# Editing a minibinder against a Mycolicibacterium ABC transporter

The surface this binder covers is mostly loop: an extended stretch near the target's N-terminus and loops from farther along the chain, bordered by a short strand and part of a helix. The target is an ABC transporter from Mycolicibacterium, possibly just one domain of it, and the binder has 68 residues.

Target sequence: MPDTDFELAHAPVADPEAVRAAVQDAVRFGPYFGWHVGPVTTVLSRRELHEPTQLRSLLDAVGVSVGSDEGRVVASTLHYGFAARCWSLTLGVWQRGGVVLDLDGLGYVVNPSGSVDLTLNDFRGWDGSALSASEVADVMAATVIADQFEGFHTALRAVARVADGLLWGNAASALSSGARRIAAGRSDDRVTPVATALLARHPLAGKMTAAATGPWRRNTCCLWYRTRDHTKCGDCPLVD

Starting binder: GSVKLKFSDTLFMKVEKNPGYNSYDATVSHYNDKGELKELTYRVKDGYLPKFMKYFLENLEEFIKAIQ

Backbone model:
Amino acid sequence: MPDTDFELAHAPVADPEAVRAAVQDAVRFGPYFGWHVGPVTTVLSRRELHEPTQLRSLLDAVGVSVGSDEGRVVASTLHYGFAARCWSLTLGVWQRGGVVLDLDGLGYVVNPSGSVDLTLNDFRGWDGSALSASEVADVMAATVIADQFEGFHTALRAVARVADGLLWGNAASALSSGARRIAAGRSDDRVTPVATALLARHPLAGKMTAAATGPWRRNTCCLWYRTRDHTKCGDCPLVD
Amino acid sequence: GSVKLKFSDTLFMKVEKNPGYNSYDATVSHYNDKGELKELTYRVKDGYLPKFMKYFLENLEEFIKAIQ
């Protein structure tokens, strides 16, 4: 682990009510920016989500939903949706409240489609209002990349033949997509500087290319064009 | 459990493990020159507590300013 950077990532704990307000406000950016509210019958822990039988069930459901029986395609699809939800929720909360949501305590709700919704047991986070964009990126890397993605990637690759680089490419693409949705048309954009800092460092470095006058483009393929829809993702390297 | 630490007559820290999380909460408490107690809590991931403590001890003035 980088020792100095993580010490600076431990910002003051945010007021839970400020976190709650930011979470509630963030749903305005779109469906991936919300958290599951309302009655749930079963909420999985992270350990339960990572169990091989559970993941195989999700992969089967995703395969039916997207019309593919290719394990790599199905795993990539499941992973992108998960990464997009984690980034979108975290970025939206940052944009709205100047706080970084603590994802260590997430719960998970499985949908019939195989997608995974995020739930919150409480409203914990860090106050980033006095932090630089680089410092906010450090806090996000700790709670999103380290707490959510590293373990999920390990668990997923134990049940599916999918490249590590593809998964980090998905994570980078989901980050840039979430940031772009928040930044569109606003003068008070707080997410682009943070996303830029995250995309410049391990393990996301090299996964996206920033054009001088355009959006980030993905350097590796997400495999979406091999699903029933045959469309390419918006940042696909196969476009052009 | 929790651990309480005294650094001066006016500066304290309480360190508590977060149940169900992989982190500690370190609450820094400081009595200002008006005698008012001010507190700020930091969340420190497992494995980083010694590095956080070193940083805290090397930067006490910045932590005191942050509480204000």
């Amino acid at each position: 682990m980088p020792d100095t950077d993580f010490e600076l990532a431990h910002a003051p704990v945010a007021d839970p009510e400020a976190v709650r307000a930011a979470v509630q406000d963030a749903v305005r950016f779109g469906p991936y920016f919300g958290w599951h509210v309302g009655p749930v019958t079963t909420v999985l822990s992270r350990r339960e989500l990572h169990e091989p039988t559970q993941l195989r069930s999700l992969l089967d459901a995703v395969g039916v939903s997207v019309g593919s029986d290719e394990g790599r395609v199905v795993a990539s699809t499941l992973h992108y949706g998960f990464a997009a939800r984690c980034w979108s929720l975290t970025l939206g909360v940052w944009q709205r409240g100047g706080v970084v949501l603590d994802l260590d305590g997430l719960g998970y709700v499985v949908n019939p489609s195989g997608s995974v919704d995020l739930t919150l047991n409480d409203f914990r986070g860090w106050d980033g209002s006095a932090l630089s964009a680089s410092e906010v990126a450090d806090v996000m890397a700790a709670t999103v990349i380290a707490d959510q993605f590293e373990g999920f990637h390990t668990a997923l690759r134990a049940v599916a033949r999918v490249a590590d680089g593809l998964l980090w490419g998905n994570a980078a693409s989901a980050l840039s997509s979430g940031a772009r949705r928040i930044a569109a048309g606003r003068s008070d954009d707080r997410v682009t500087p943070v996303a830029t800092a995250l995309l410049a460092r391990h393990p996301l470095a090299g996964k996206m290319t920033a054009a001088a006058t355009g959006p980030w483009r993905r350097n590796t393929c997400c495999l979406w064009y091999r699903t029933r829809d045959h469309t390419k993702c918006g940042d696909c390297p196969l476009v052009d | 459990g929790s651990v309480k630490l005294k650094f001066s007559d006016t500066l304290f820290m309480k360190v508590e493990k977060n149940p169900g999380y992989n982190s500690y909460d370190a609450t820094v408490s400081h009595y200002n020159d008006k005698g008012e107690l001010k507190e700020l809590t930091y969340r420190v991931k497992d494995g980083y507590l010694p590095k956080f403590m070193k940083y805290f001890l090397e930067n006490l003035e910045e932590f005191i300013k942050a509480i204000q």

All structures and binding outcomes here are computed predictions, and none has been measured. Each mutant is made from, and compared with, the best design so far, called the reference. Edited residues always belong to the binder.

Mutant 1. The edits are Lys45 to Met in strand 4 and Tyr55 to His in helix 1. The starting binder has no reliable placement, so the old contacts are unknown. In the model, the pair appears to leave the binder better at binding, and both edits are kept. Met45 rests against target Ala142 and Asp147, and His55 against target His10. A flexible, uncharged side chain may suit the target helix, though either edit could be responsible.

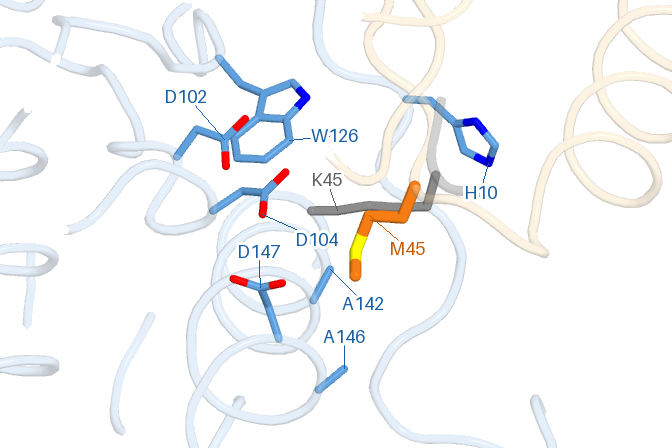
Lys45 to Met, with the old side chain gray, the new one orange, and target residues including Trp126, Ala142 and Asp147 blue. Throughout, dashed lines are the polar contacts of just the one model drawn; a bond that most other predictions lack is treated as absent in the text.

Mutant 2. Ser23 to Glu replaces a strand 3 residue that hydrogen-bonds to target Arg124, and Phe52 to Ile replaces a helix 1 ring lying against target Leu8. The resulting binder is predicted to grip far less firmly than the reference. It can no longer be placed reliably. Despite its complementary charge, glutamate may be too long here, or isoleucine may cover Leu8 poorly.

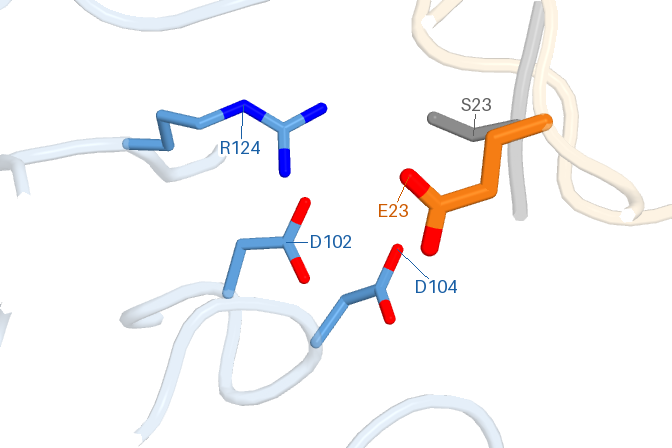
Ser23 to Glu, with target Asp102, Asp104 and Arg124.

Mutant 3. Thr41 to Trp alters a strand 4 residue that touches target Val13 and shares a backbone hydrogen bond with it. The computed verdict is a probable large impairment. No dependable complex emerges. Threonine favors strands, and a bulky indole plausibly disturbs the close pairing of the two backbones.

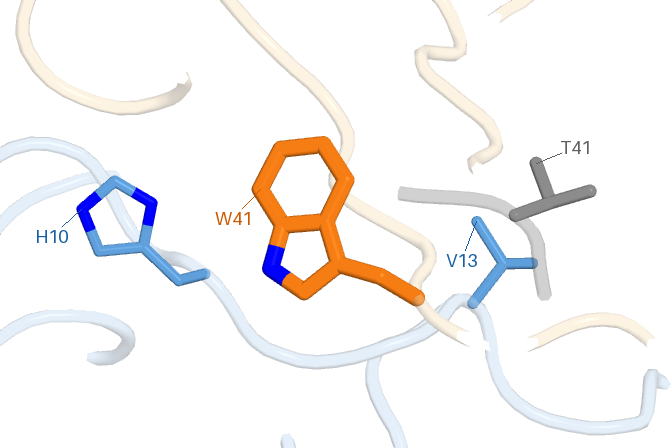
Thr41 to Trp, with target His10 and Val13.

Mutant 4. Asn22 to Tyr changes a loop residue with a backbone hydrogen bond to target Asp104, while His55 to Ser removes the ring touching target His10. The expected effect on binding is strongly unfavorable. The binder's position becomes uncertain, perhaps because serine cannot reach His10 or because tyrosine distorts the loop.

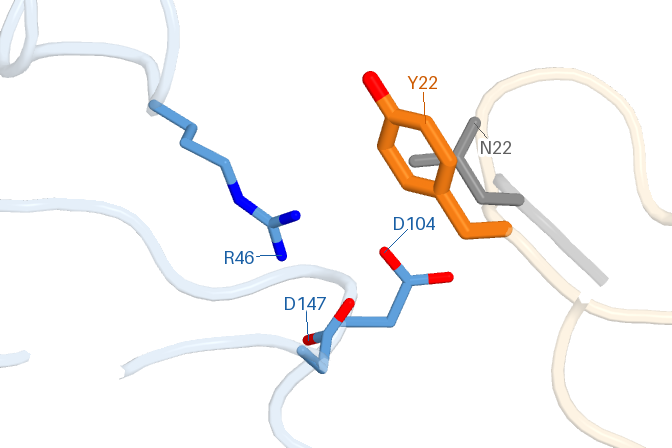
Asn22 to Tyr, with target Arg46, Asp104 and Asp147.

Mutant 5. Val44 to Ala trims a strand 4 side chain that leans on target Leu8. Modelled with the target, this mutant is seemingly a stronger binder, and it becomes the reference. Ala44 makes no lasting target contact, so the contacts do not explain the gain. A smaller residue might let its neighbors settle better.

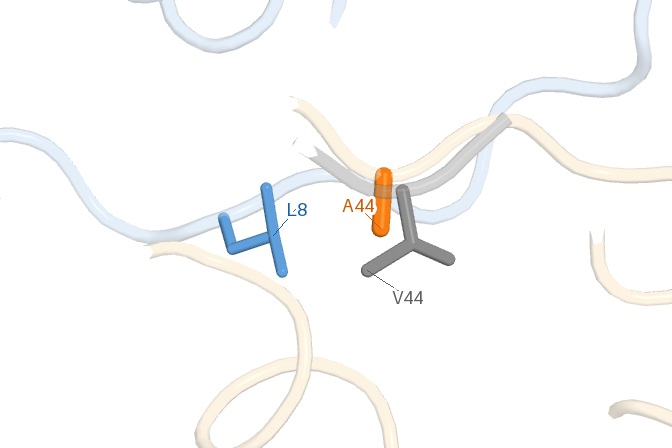
Val44 to Ala, with target Leu8.

Mutant 6. Arg43 to Gly in strand 4 accompanies Lys51 to Arg in helix 1. Arg43 lies against target Val13, Trp126 and the like-charged Arg124, forming a salt bridge with Asp102 and a backbone hydrogen bond to Trp126. Lys51 touches target Leu8. In the model, these edits appear to leave the binder far worse at binding. It has no trustworthy placement. Glycine gives up the salt bridge and packing and may loosen the strand, although its effect is not isolated.

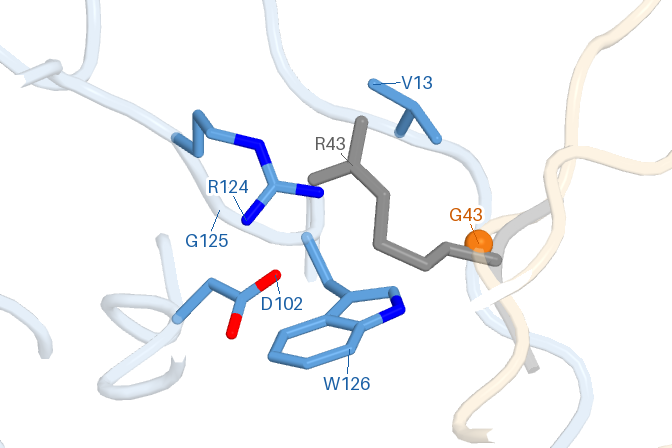
Arg43 to Gly, with target Val13, Asp102, Arg124 and Trp126.

Mutant 7. Ser23 to Thr adds a methyl group beside the hydrogen bond to target Arg124, and Leu40 to Arg puts a charge where strand 4 meets target Pro12. Together they yield a much looser predicted grip. How the mutant sits is unclear. Position 23 may have little spare room, or the nonpolar proline ring may need leucine's company.

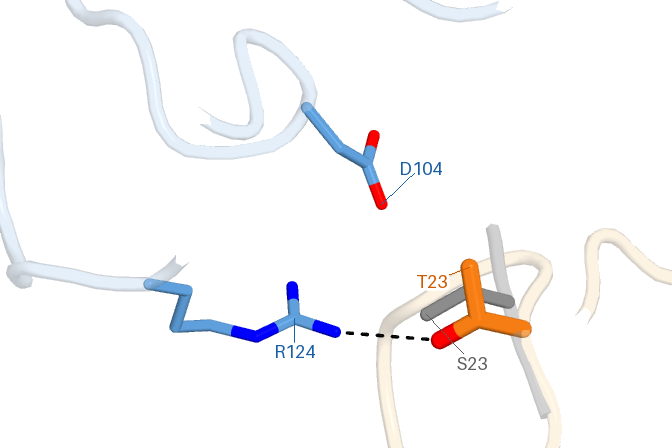
Ser23 to Thr, with target Asp104 and Arg124.

Mutant 8. The edits are Tyr21 to Lys and Tyr48 to Val. From its loop, Tyr21 covers target Asp104, Gly105 and Arg124 and hydrogen-bonds to Asp122. Tyr48, in helix 1, touches target Pro2, Leu8, Ala142 and Ala146. The prediction is a probable severe impairment. The model finds no convincing arrangement, possibly because neither replacement offers an aromatic ring's broad packing face.

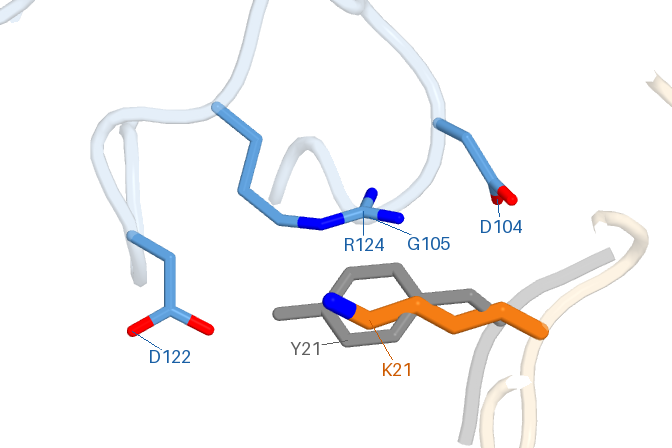
Tyr21 to Lys, with target Asp104, Gly105, Asp122 and Arg124.

Mutant 9. Asp46 to Ser changes a helix 1 residue with no persistent target contact. Its computed effect on binding is favorable, and it is carried forward. Ser46 also lacks a steady partner, leaving the gain unexplained by contacts. Shedding a negative charge may help against this acidic surface.

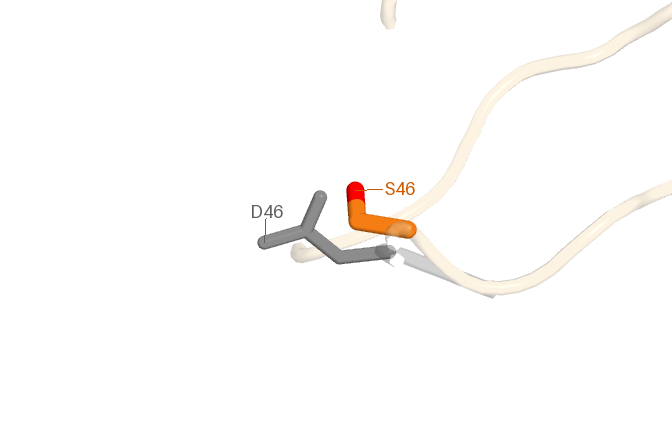
Asp46 to Ser, with no target residue near enough to draw.

Mutant 10. Leu5 to Ile alters a strand 1 residue without a steady target partner. Arg43 to Leu replaces the side chain that pairs with target Asp102 and lies along Val13, Arg124 and Trp126. The modelled mutant is seemingly a far weaker binder. Its placement is unresolved. Leucine cannot form the salt bridge, a likelier cause than the conservative edit at position 5.

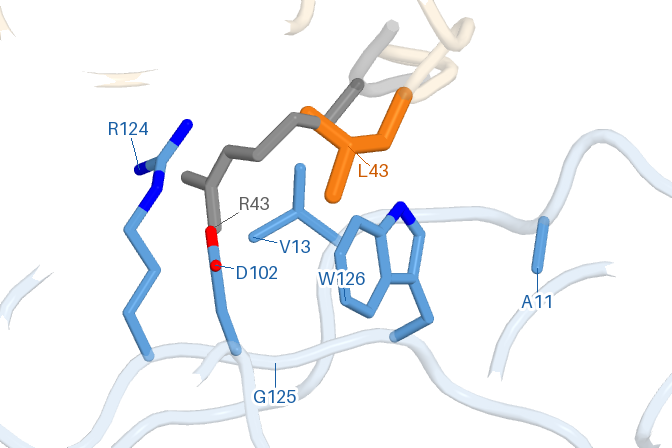
Arg43 to Leu, with target Val13, Asp102, Arg124 and Trp126.

Mutant 11. His30 to Tyr in strand 3 and Leu60 to Lys in helix 2 change residues that do not consistently touch the target. In the model, they appear to leave the binder better at binding, and both join the reference. Neither new residue engages the target, so any benefit is presumably indirect, perhaps through the binder's own fold.

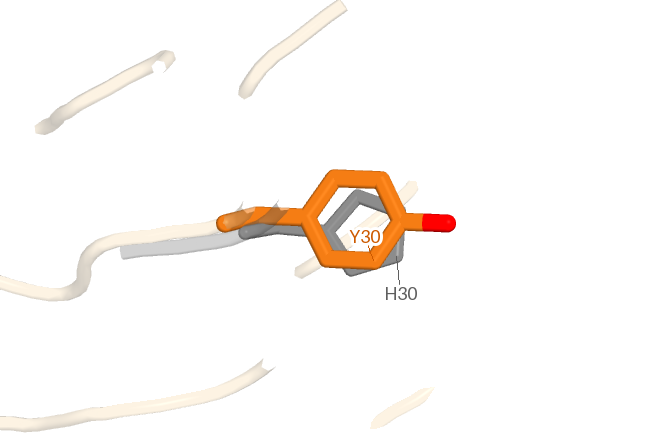
His30 to Tyr, with no target residue near enough to draw.

Mutant 12. The edits are Tyr42 to Leu, Lys51 to Arg and Phe63 to Asp. Tyr42, in strand 4, lies along target His10, Ala11 and Pro12; Lys51 now grazes target Phe6; and Phe63, in helix 2, has no regular target contact. This binder is expected to grip far less firmly. No clear binding position remains. Losing the tyrosine ring may weaken packing, or aspartate may destabilize helix 2.

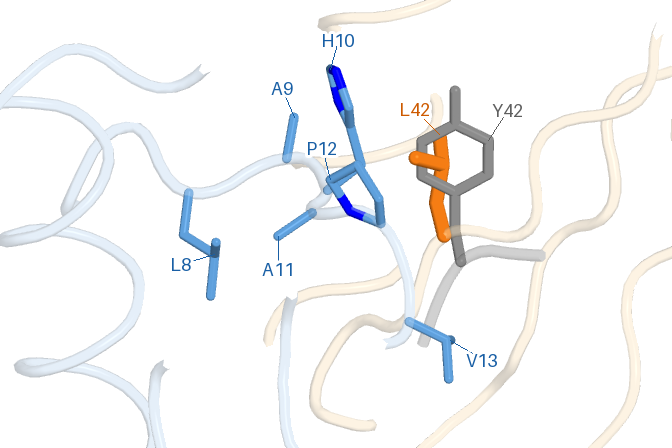
Tyr42 to Leu, with target Leu8 through Val13.

Mutant 13. Tyr48 to Phe and Leu49 to Phe in helix 1 come with Ile67 to Val in helix 2. Tyr48 now touches target Pro2, while the others have no stable target contact. The computed verdict is a probable improvement, and all three are kept. Phe48 nestles among target Phe6, Ala9, Ala142 and Ala146. Binder Arg43 gains a backbone hydrogen bond with target Ala11 but stops packing against Arg124, and binder Tyr42 leaves target His10. Dropping the hydroxyl plausibly suits Phe48's nonpolar surroundings, though the edits share the credit.

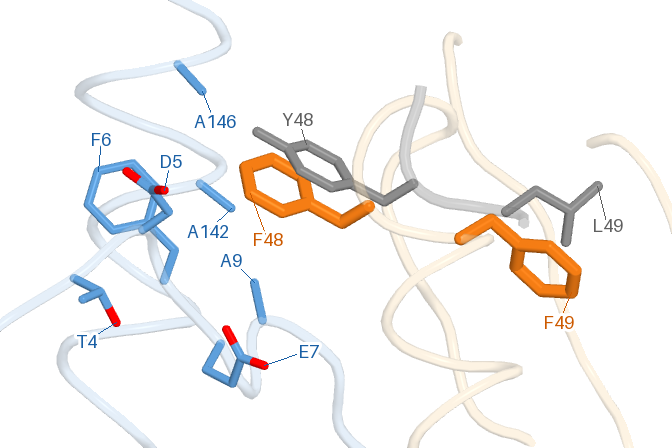
Tyr48 to Phe and Leu49 to Phe, with target Phe6, Ala9, Ala142 and Ala146.

Mutant 14. Tyr21 to Asn removes the ring that covers target Asp104, Gly105 and Arg124 and hydrogen-bonds to Asp122. Tyr42 to Met removes the one against target Ala11 and Pro12. The predicted effect is heavily unfavorable. The complex becomes ill-defined, suggesting that at least one site needs a flat ring.

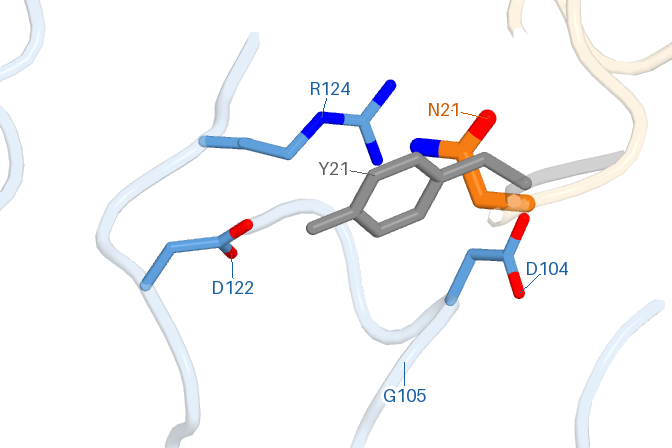
Tyr21 to Asn, with target Asp104, Gly105, Asp122 and Arg124.

Mutant 15. The edits are Tyr21 to His, Arg43 to Ser and Lys51 to Arg. Tyr21 has the contacts just described, Arg43 engages target Ala11, Val13, Asp102 and Trp126, and Lys51 brushes target Glu7. Modelled in the complex, the mutant is seemingly a weaker binder, so the reference stands. His21 hydrogen-bonds to target Asp102 and Asp122, and Arg51 skims target Phe6 and Glu7. Ser43 keeps the backbone bonds and hydrogen-bonds to target Arg124, which trades its bond with binder Ser23 for a salt bridge with binder Asp25. Binder Met45 gains contact with target Trp126. These additions may not repay the loss of Arg43's salt bridge and packing.

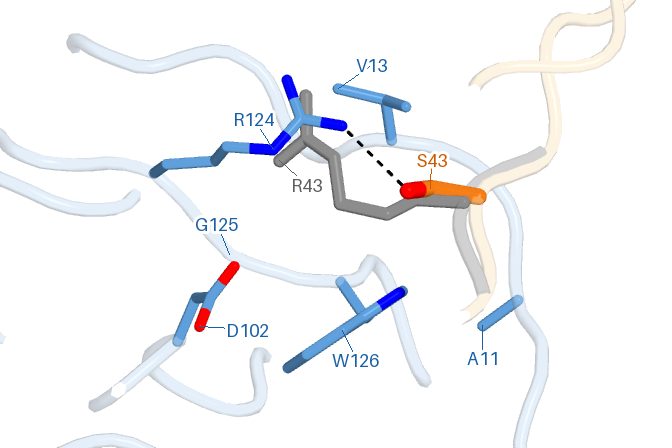
Arg43 to Ser, with target Ala11, Val13, Asp102, Arg124 and Trp126.

The best design overall is mutant 13, predicted to bind far better than the start. It carries Met45, His55, Ala44, Ser46, Tyr30, Lys60, Phe48, Phe49 and Val67.

Final binder: GSVKLKFSDTLFMKVEKNPGYNSYDATVSYYNDKGELKELTYRAMSGFFPKFMKHFLENKEEFIKAVQ

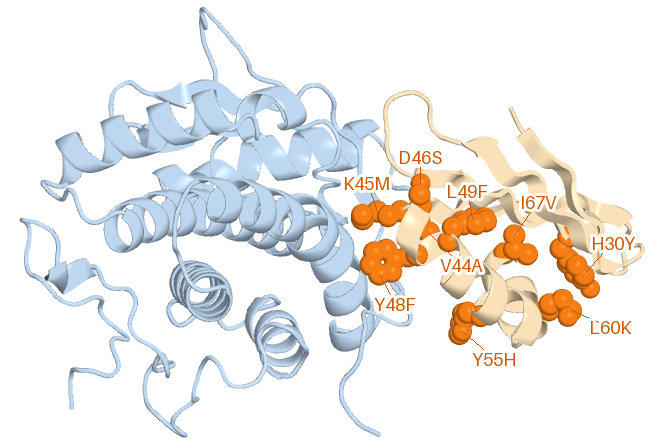
The final complex, with the target pale blue, the binder pale orange, and side chains that differ from the start as orange spheres.

The predictions favor a binder whose strand 4 pairs with the backbone of target Ala11 and Val13. That strand offers nonpolar Leu40 and aromatic Tyr42 to target Pro12, compact Thr41 to Val13, and long, positive Arg43 to Asp102 and Trp126. Nearby, aromatic Tyr21 and the small polar Asn22 and Ser23 meet target Asp104, Asp122 and Arg124. Hydrophobic Met45 and Phe48 cover the target helix around Ala142, while the rings of Phe52 and His55 meet target His10. A small residue at 44 and serine rather than aspartate at 46 are also preferred.

The clearest thing to avoid is tryptophan's bulk at 41. The predictions also disfavor replacing Arg43, Tyr21 or Tyr42, enlarging Ser23, and putting arginine at 51, although those edits were only tried alongside others.